# Shaping an antibody against a chalcone isomerase family protein

The target was a chalcone isomerase family protein from Pseudoalteromonas xiamenensis: MHRFISLFIFFSICVVHSAKAHSTGYESFKPVAGETTYRYLFWDVYSAQLFTPTGQYNPEDPLALLLTYKMTLKGKDIAERSIKEMRLQGLKDKSKQVAWGNTLKTIFPDVGDGDVLLGQKNADGSTSFYYNNNQIGFIDDADFTSWFFNIWLGQKTSEPALRAELLGLEGNKK

The starting binder was an antibody Fv: VH: EVQLVESGGGLVQPGGSLRLSCAASGLTDSFFIERWVRQAPGKGLEWVSLIFSDGKIYYADSVKGRFIISRHNSKNILYLQMNSLRAEDTAVYFCARTPFSTDEDVWGQGTAVTVSA VL: DIQLTQSPSFLSASVGDRVTITCRASQGIDKYLAWYQQKPGRAPKLLIYAASNLQSGVPSRFSGSGSGTVFTLTISSLQPEDFATYYCQQDYSVPLTFGQGTKLEIK

The two are predicted to dock like this:
Amino acid sequence: MHRFISLFIFFSICVVHSAKAHSTGYESFKPVAGETTYRYLFWDVYSAQLFTPTGQYNPEDPLALLLTYKMTLKGKDIAERSIKEMRLQGLKDKSKQVAWGNTLKTIFPDVGDGDVLLGQKNADGSTSFYYNNNQIGFIDDADFTSWFFNIWLGQKTSEPALRAELLGLEGNKK
Amino acid sequence: EVQLVESGGGLVQPGGSLRLSCAASGLTDSFFIERWVRQAPGKGLEWVSLIFSDGKIYYADSVKGRFIISRHNSKNILYLQMNSLRAEDTAVYFCARTPFSTDEDVWGQGTAVTVSA
Amino acid sequence: DIQLTQSPSFLSASVGDRVTITCRASQGIDKYLAWYQQKPGRAPKLLIYAASNLQSGVPSRFSGSGSGTVFTLTISSLQPEDFATYYCQQDYSVPLTFGQGTKLEIK
Repeated sequence: MHRFISLFIFFSICVVHSAKAHSTGYESFKPVAGETTYRYLFWDVYSAQLFTPTGQYNPEDPLALLLTYKMTLKGKDIAERSIKEMRLQGLKDKSKQVAWGNTLKTIFPDVGDGDVLLGQKNADGSTSFYYNNNQIGFIDDADFTSWFFNIWLGQKTSEPALRAELLGLEGNKK
Repeated sequence: EVQLVESGGGLVQPGGSLRLSCAASGLTDSFFIERWVRQAPGKGLEWVSLIFSDGKIYYADSVKGRFIISRHNSKNILYLQMNSLRAEDTAVYFCARTPFSTDEDVWGQGTAVTVSA
Repeated sequence: DIQLTQSPSFLSASVGDRVTITCRASQGIDKYLAWYQQKPGRAPKLLIYAASNLQSGVPSRFSGSGSGTVFTLTISSLQPEDFATYYCQQDYSVPLTFGQGTKLEIK
């Protein structure tokens, strides 16, 4: 009941523009582990899968985190929750919290069952956001990129079991 | 600041009905969980019912088929329609809400229901 | 249904004491356990969610730990306002269930 996982993703205002150098190229990436389902209480919220160029997670490498939603969420609530998750991991800079929160509210769409959202960490340290294969956002800020993907992948994540499954570290504990 | 205020409790005979209301103010979230929890005199806490903001509803077995949880979404009022009341339904009834964005529980003050012949 | 059993059911302690209350679940519930404080005639107040996360505004002398089936609430140095009944609650699955409570009284 008190557990909330931030659901990160995007609704396209239908603008077709070529992704710069960061189209949804994760098809050449390898899965780090199988697809895993995030559950909140008794709801399946989304399934998630992590992809990297080598199939191994390294914090310095590019990656793609693909979320397939199974329930409805408002984009603004996702944005606010994202900033809360960063605060829980130690983000203290209030100006970043405000600036990044406002940016995510403009990027994150309302999502529902079957919607696919992709967060891609690019080699240059930027983040690209895609909704159903259409680019909906881009943040050229390596500090943001690190804090954002640490929501799932950081040592201080609020969801250590989900992190372990995404990284293929899951044991018999469940 | 979010505040919850219950109303509608009172004295009722076995087999009777009551509708409890929980009026919420100061809300900012569009995704949340709301619930009813009761406490009989001198006893512990017992979950009664729960509604998610997307409309999914769950009941404790002890009230299923007799109690109906519902919401007026635009007014932000949570209801509990209690039918076929029994002596064991005598309790203080609390409403509670947990918003997605903050995980910050808010509870009302409770409204007392007495089922007595 | 997931049964939660608290121990002890009753505890007498002095201001300044360190107190530990245990909650045992009848099956694994991961980290999905909350701790509530309730004073007579008042609504419950959330202290700890997800086993170990402190609710906003709750003093740091409260802490929670555990996962799976065994969870603890610790009060590191009791204050006069901490004498109350404490409940654990699981939100792993429906039906949501509470422990039977631990009444903490002044010695």

The target site included a largely hydrophobic stretch from Arg39 to Trp43, a loop from Met71 to Lys74, a charged helical surface bearing Asp77, Glu80, Arg81 and Lys84, and a loop carrying Ser158 and Glu159.

All structures and effects on binding came from computational predictions of the interface, not from measurements. Numbering is sequential along each chain, and residues without a heavy-chain or light-chain label belong to the target.

## Design 1

Heavy-chain aspartate 54 was changed to tyrosine, and light-chain serine 93 to isoleucine. The old residues only grazed Met71 and Phe42, respectively. The pair was computed to be unfavorable. No reliable pose emerged, and neither substitution could be blamed individually.

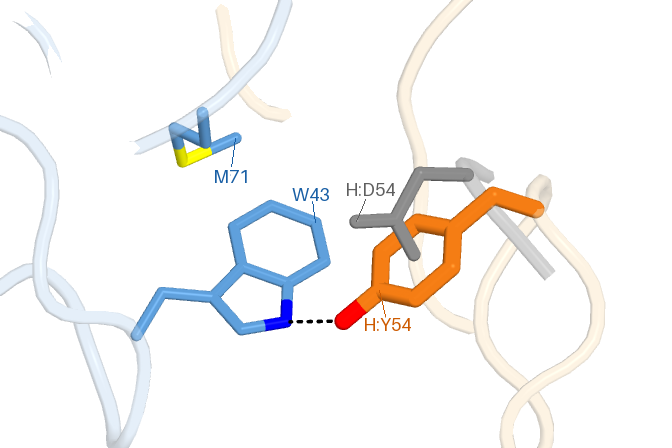
Heavy-chain aspartate 54 (gray) to tyrosine (orange), with target Trp43 and Met71 (blue). Throughout, dashed lines are the polar contacts of just the one model drawn; the discussion ignores those that don't recur across predictions.

## Design 2

Heavy-chain phenylalanine 100, which lay against Arg81 and hydrogen-bonded to it through the backbone, became lysine. The computed effect was unfavorable. The pose was uncertain, but a positive charge beside arginine was plausibly a poor replacement for an aromatic face.

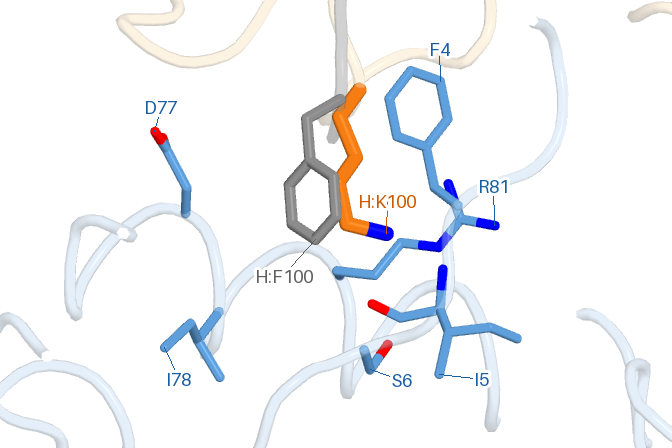
Heavy-chain phenylalanine 100 to lysine, overlaid on the earlier pose, with target Asp77, Ile78 and Arg81.

## Design 3

The same neighbor of Arg81, heavy-chain phenylalanine 100, was changed to aspartate. This too was computed to be unfavorable, with no dependable pose. Since both charges fared poorly, the ring's packing probably mattered more than charge pairing.

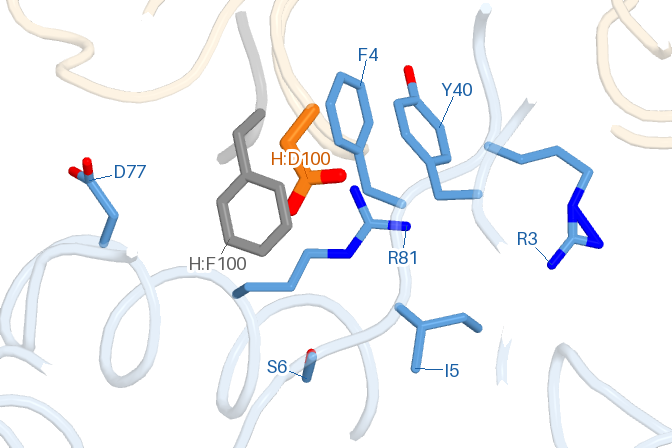
Heavy-chain phenylalanine 100 to aspartate, overlaid on the earlier pose, with target Tyr40, Asp77 and Arg81.

## Design 4

Heavy-chain phenylalanine 52, which rested on Phe42 and Trp43, became leucine. Computed to be favorable, this design replaced the start as the running best.

Leucine kept both contacts while the pose shifted, bringing heavy-chain Ser101 against Asp77 and letting light-chain Tyr49 hydrogen-bond to Lys84. A smaller hydrophobic side chain may have let the antibody settle against the helix.

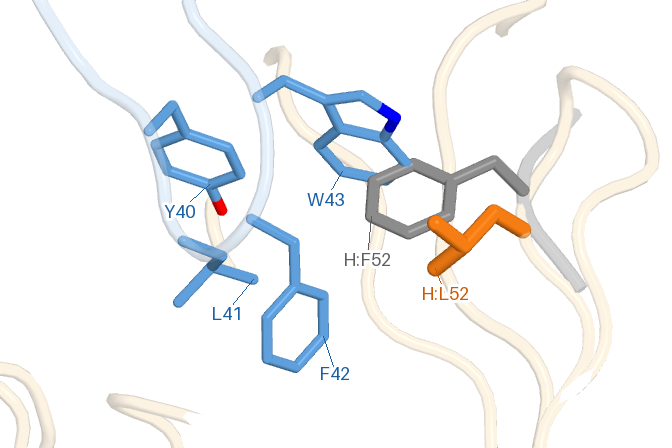
Heavy-chain phenylalanine 52 to leucine, with target Phe42 and Trp43.

## Design 5

Heavy-chain aspartate 54 was changed to leucine, and light-chain tyrosine 49 to glutamine. The aspartate now skimmed Trp43, while the tyrosine packed against Lys84 and hydrogen-bonded to it. The pair was computed to be about neutral and was not kept.

Leucine merely brushed Met71, glutamine brushed Tyr40 and Leu41, and heavy-chain Leu52 lost Phe42. The contacts did not explain why these losses were tolerated.

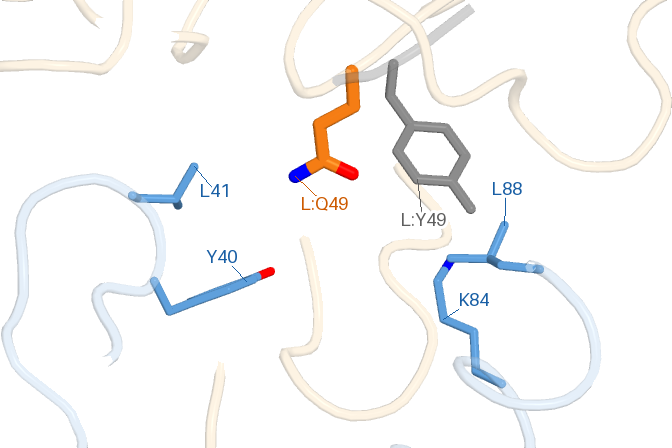
Light-chain tyrosine 49 to glutamine, with target Tyr40, Leu41 and Lys84.

## Design 6

Heavy-chain leucine 52 was changed to isoleucine, and heavy-chain phenylalanine 100 to glutamine. The leucine had touched Phe42 and Trp43, and the phenylalanine Tyr40, Leu73 and Arg81. The combination was computed to be strongly unfavorable. No trustworthy pose resulted; altered branching, loss of the ring, or both may have spoiled the packing.

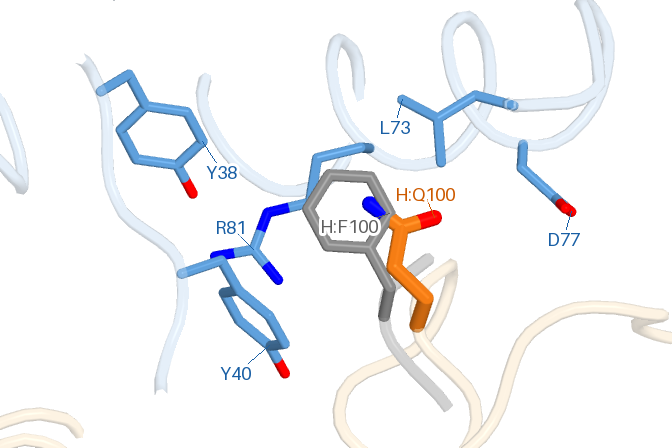
Heavy-chain phenylalanine 100 to glutamine, overlaid on the earlier pose, with target Tyr40, Leu73 and Arg81.

## Design 7

Heavy-chain serine 101, which sat against Asp77, became glycine. The substitution was computed to be unfavorable.

Glycine hardly reached Arg81. Heavy-chain Ser30 lost its backbone hydrogen bond to Asp77, heavy-chain Phe100 its packing with Arg81, and heavy-chain Asp103 its packing with Tyr40. Glycine's flexibility may have loosened the loop.

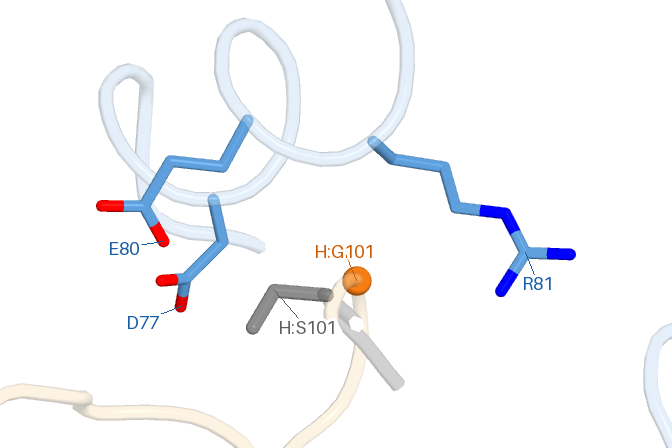
Heavy-chain serine 101 to glycine, with target Asp77, Glu80 and Arg81.

## Design 8

Heavy-chain aspartate 54, in glancing contact with Trp43, was changed to arginine. The computed result was strongly unfavorable, and no reliable pose was available to explain it. Given the earlier tyrosine and leucine designs, very large side chains may fit poorly here, although both of those designs carried a second substitution.

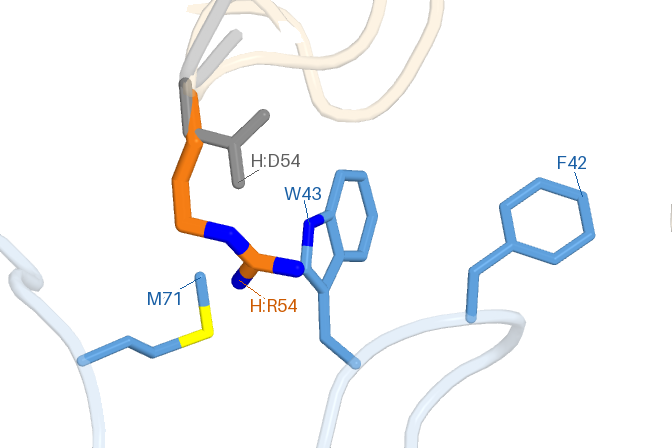
Heavy-chain aspartate 54 to arginine, overlaid on the earlier pose, with target Phe42, Trp43 and Met71.

## Design 9

Heavy-chain serine 101, the neighbor of Asp77, became phenylalanine. This was computed to be unfavorable.

The ring leaned on Arg81, heavy-chain Tyr58 reached Phe42, and heavy-chain Asp103 gained a salt bridge to Lys84. However, that aspartate let go of Tyr40, and heavy-chain Phe100 lost Leu73. Like glycine, phenylalanine seemed to disturb a loop arrangement that serine supported.

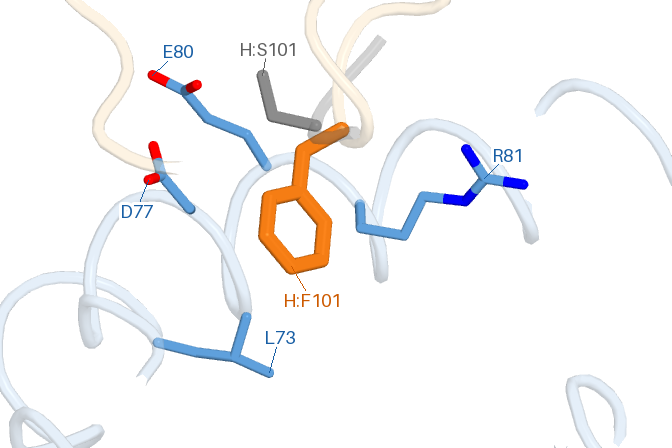
Heavy-chain serine 101 to phenylalanine, with target Leu73, Asp77 and Arg81.

## Design 10

Heavy-chain phenylalanine 31 was changed to serine, and heavy-chain threonine 98 to arginine. The phenylalanine had contacted Trp43, Met71 and Leu73, while the threonine scarcely met Tyr40. Together they were computed to be favorable, and both substitutions joined the running best.

Serine hydrogen-bonded to Asp77 and the backbone of Lys74, and arginine lay against Leu41. Light-chain Tyr92 gained packing with Arg39, though heavy-chain Ser30 lost a hydrogen bond to Asp77. A small hydroxyl group likely suited this polar edge, but the gain belonged to the pair.

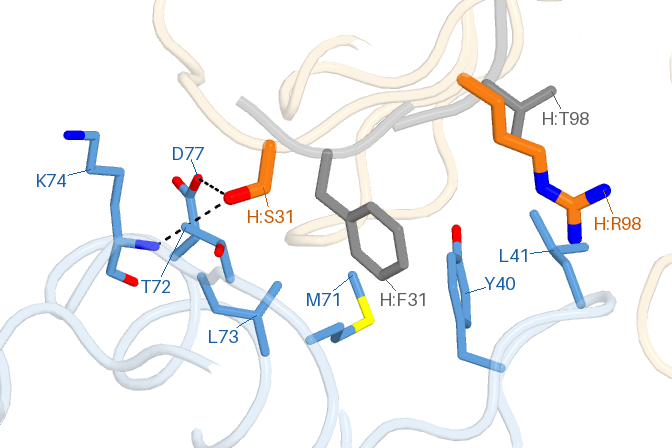
Heavy-chain phenylalanine 31 to serine and threonine 98 to arginine, with target Leu41, Lys74 and Asp77.

## Design 11

Heavy-chain serine 30 became tyrosine, and heavy-chain serine 31 became tryptophan. Both serines had contacted Lys74 and hydrogen-bonded to Asp77. The computed outcome was strongly unfavorable.

Tyrosine stayed against Lys74 and tryptophan reached Trp43, Met71 and Leu73, but the serines' hydrogen bonds vanished. Heavy-chain Asp29 also came close to Asp77 and Glu80. Lost bonds and repulsion between like charges probably outweighed the added packing.

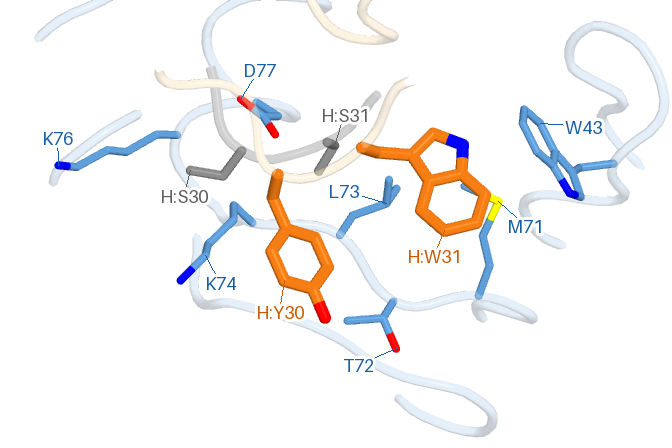
Heavy-chain serine 30 to tyrosine and serine 31 to tryptophan, with target Trp43, Met71, Leu73, Lys74 and Asp77.

## Design 12

Heavy-chain arginine 98, which rested on Leu41, was changed to tyrosine. The design was computed to be unfavorable. Tyrosine kept Leu41 and added packing and a hydrogen bond with Tyr40, so the contacts did not account for the decline.

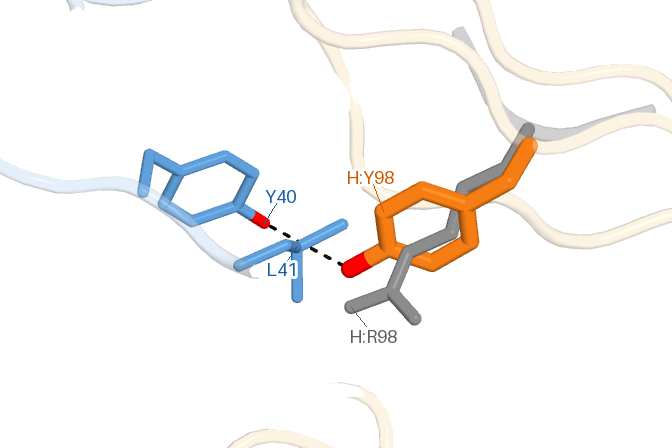
Heavy-chain arginine 98 to tyrosine, with target Tyr40 and Leu41.

## Design 13

Light-chain asparagine 53, which only brushed Leu88, became arginine. This substitution was computed to be favorable and was carried into the running best. Arginine packed against Ser158, suggesting that its length extended the interface along that loop.

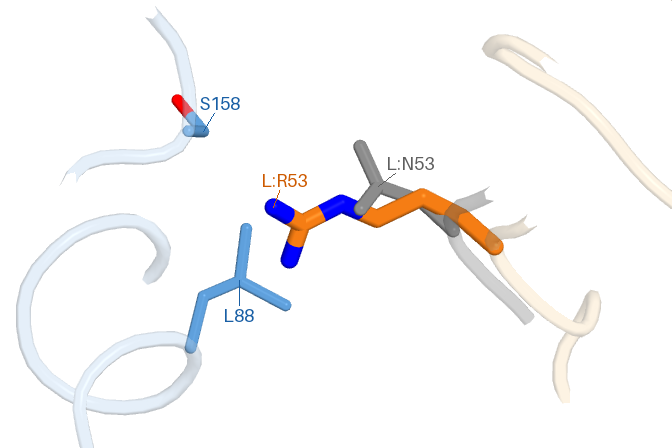
Light-chain asparagine 53 to arginine, with target Leu88 and Ser158.

## Design 14

Heavy-chain aspartate 29 was changed to threonine, and light-chain leucine 96 to valine. The aspartate had grazed Asp77, and the leucine had pressed against Phe42. The pair's computed effect was unfavorable.

Both replacements kept those contacts, while heavy-chain Ser101 gained packing with Glu80 and light-chain Asp91 with Phe42. Yet heavy-chain Ser31 lost its bond to Lys74 and its packing with Asp77, and heavy-chain Tyr58 left Phe42. These losses may have dominated, whichever substitution caused them.

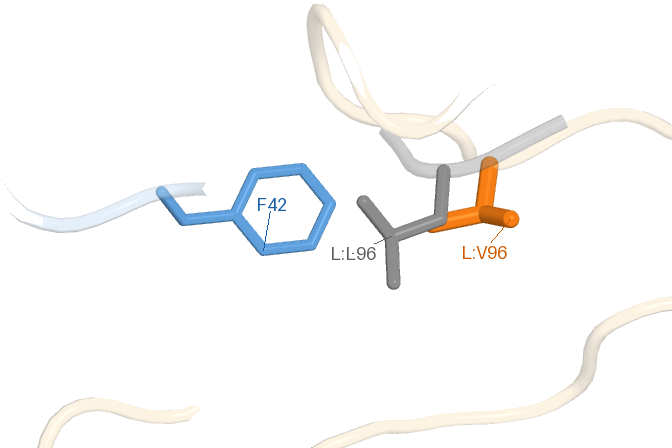
Light-chain leucine 96 to valine, with target Phe42.

## Design 15

Heavy-chain arginine 98, still against Leu41, became leucine. This was computed to be strongly unfavorable. Leucine also touched Leu41, leaving no explanation in the contacts. Taken with the tyrosine result, it suggested that arginine's reach or charge mattered.

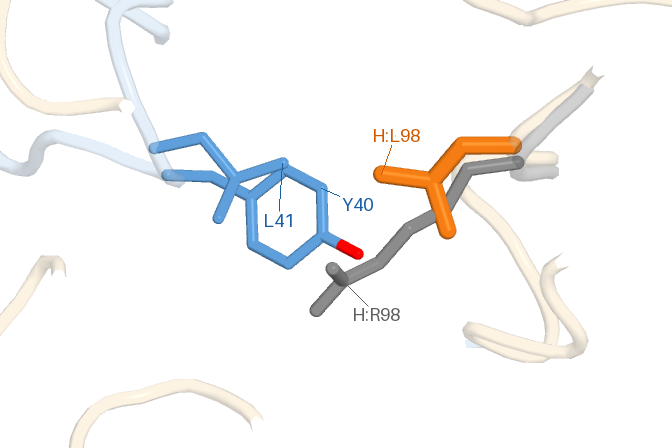
Heavy-chain arginine 98 to leucine, with target Tyr40 and Leu41.

## Design 16

Heavy-chain serine 31 was changed to asparagine, and heavy-chain arginine 98 to leucine. The serine had bonded to Lys74 and Asp77, and the arginine had touched Leu41. The combination was computed to be strongly unfavorable.

Asparagine instead bonded to the Thr72 backbone and met Leu73, while leucine retained Leu41. Heavy-chain Ser30 gained a bond to Asp77 and heavy-chain Phe100 reached Trp43, but heavy-chain Tyr58 lost Phe42. Because leucine alone had been very costly, asparagine's own effect remained unclear.

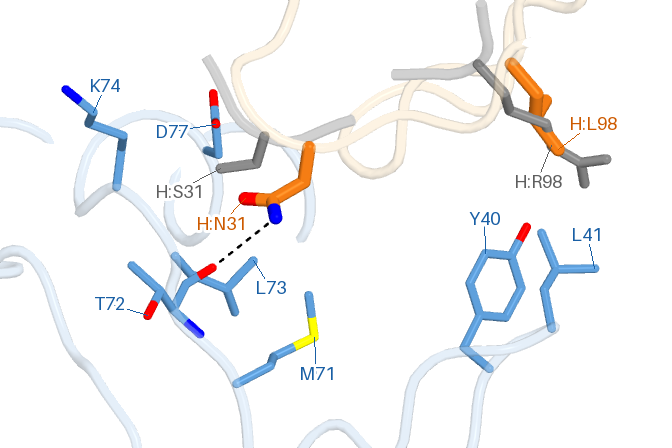
Heavy-chain serine 31 to asparagine and arginine 98 to leucine, with target Leu41, Thr72, Leu73 and Asp77.

## What the target wants from a binder

The best overall was design 13: VH: EVQLVESGGGLVQPGGSLRLSCAASGLTDSSFIERWVRQAPGKGLEWVSLILSDGKIYYADSVKGRFIISRHNSKNILYLQMNSLRAEDTAVYFCARRPFSTDEDVWGQGTAVTVSA VL: DIQLTQSPSFLSASVGDRVTITCRASQGIDKYLAWYQQKPGRAPKLLIYAASRLQSGVPSRFSGSGSGTVFTLTISSLQPEDFATYYCQQDYSVPLTFGQGTKLEIK

It combined heavy-chain phenylalanine 31 to serine, phenylalanine 52 to leucine and threonine 98 to arginine with light-chain asparagine 53 to arginine. Its interface was confidently predicted and computed to be far more favorable than the start.

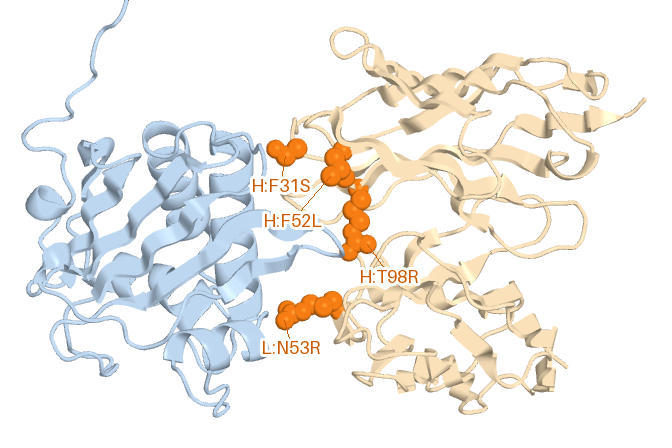
The final complex, with the target pale blue, the binder pale orange and the substituted side chains as orange spheres.

Around Phe42 and Trp43, the predictions favored hydrophobic side chains, with leucine preferred to phenylalanine at heavy-chain position 52. Heavy-chain Ile33, Leu50 and Tyr58 and light-chain Val94 and Leu96 completed that patch. Beside Leu41, heavy-chain Arg98 was preferred to tyrosine or leucine.

Along the helix, they favored an aromatic heavy-chain Phe100 against Arg81 and small, polar heavy-chain Ser31 and Ser101 near Asp77, while heavy-chain Asp103, never varied, formed salt bridges with Arg81 and Lys84. Near Ser158, they favored the long side chain of light-chain Arg53.

In the heavy chain, the predictions argued against charge at position 100, glycine or phenylalanine at 101, arginine at 54, and large aromatics at 30 and 31 together. Extra contacts alone were no assurance of better predicted binding.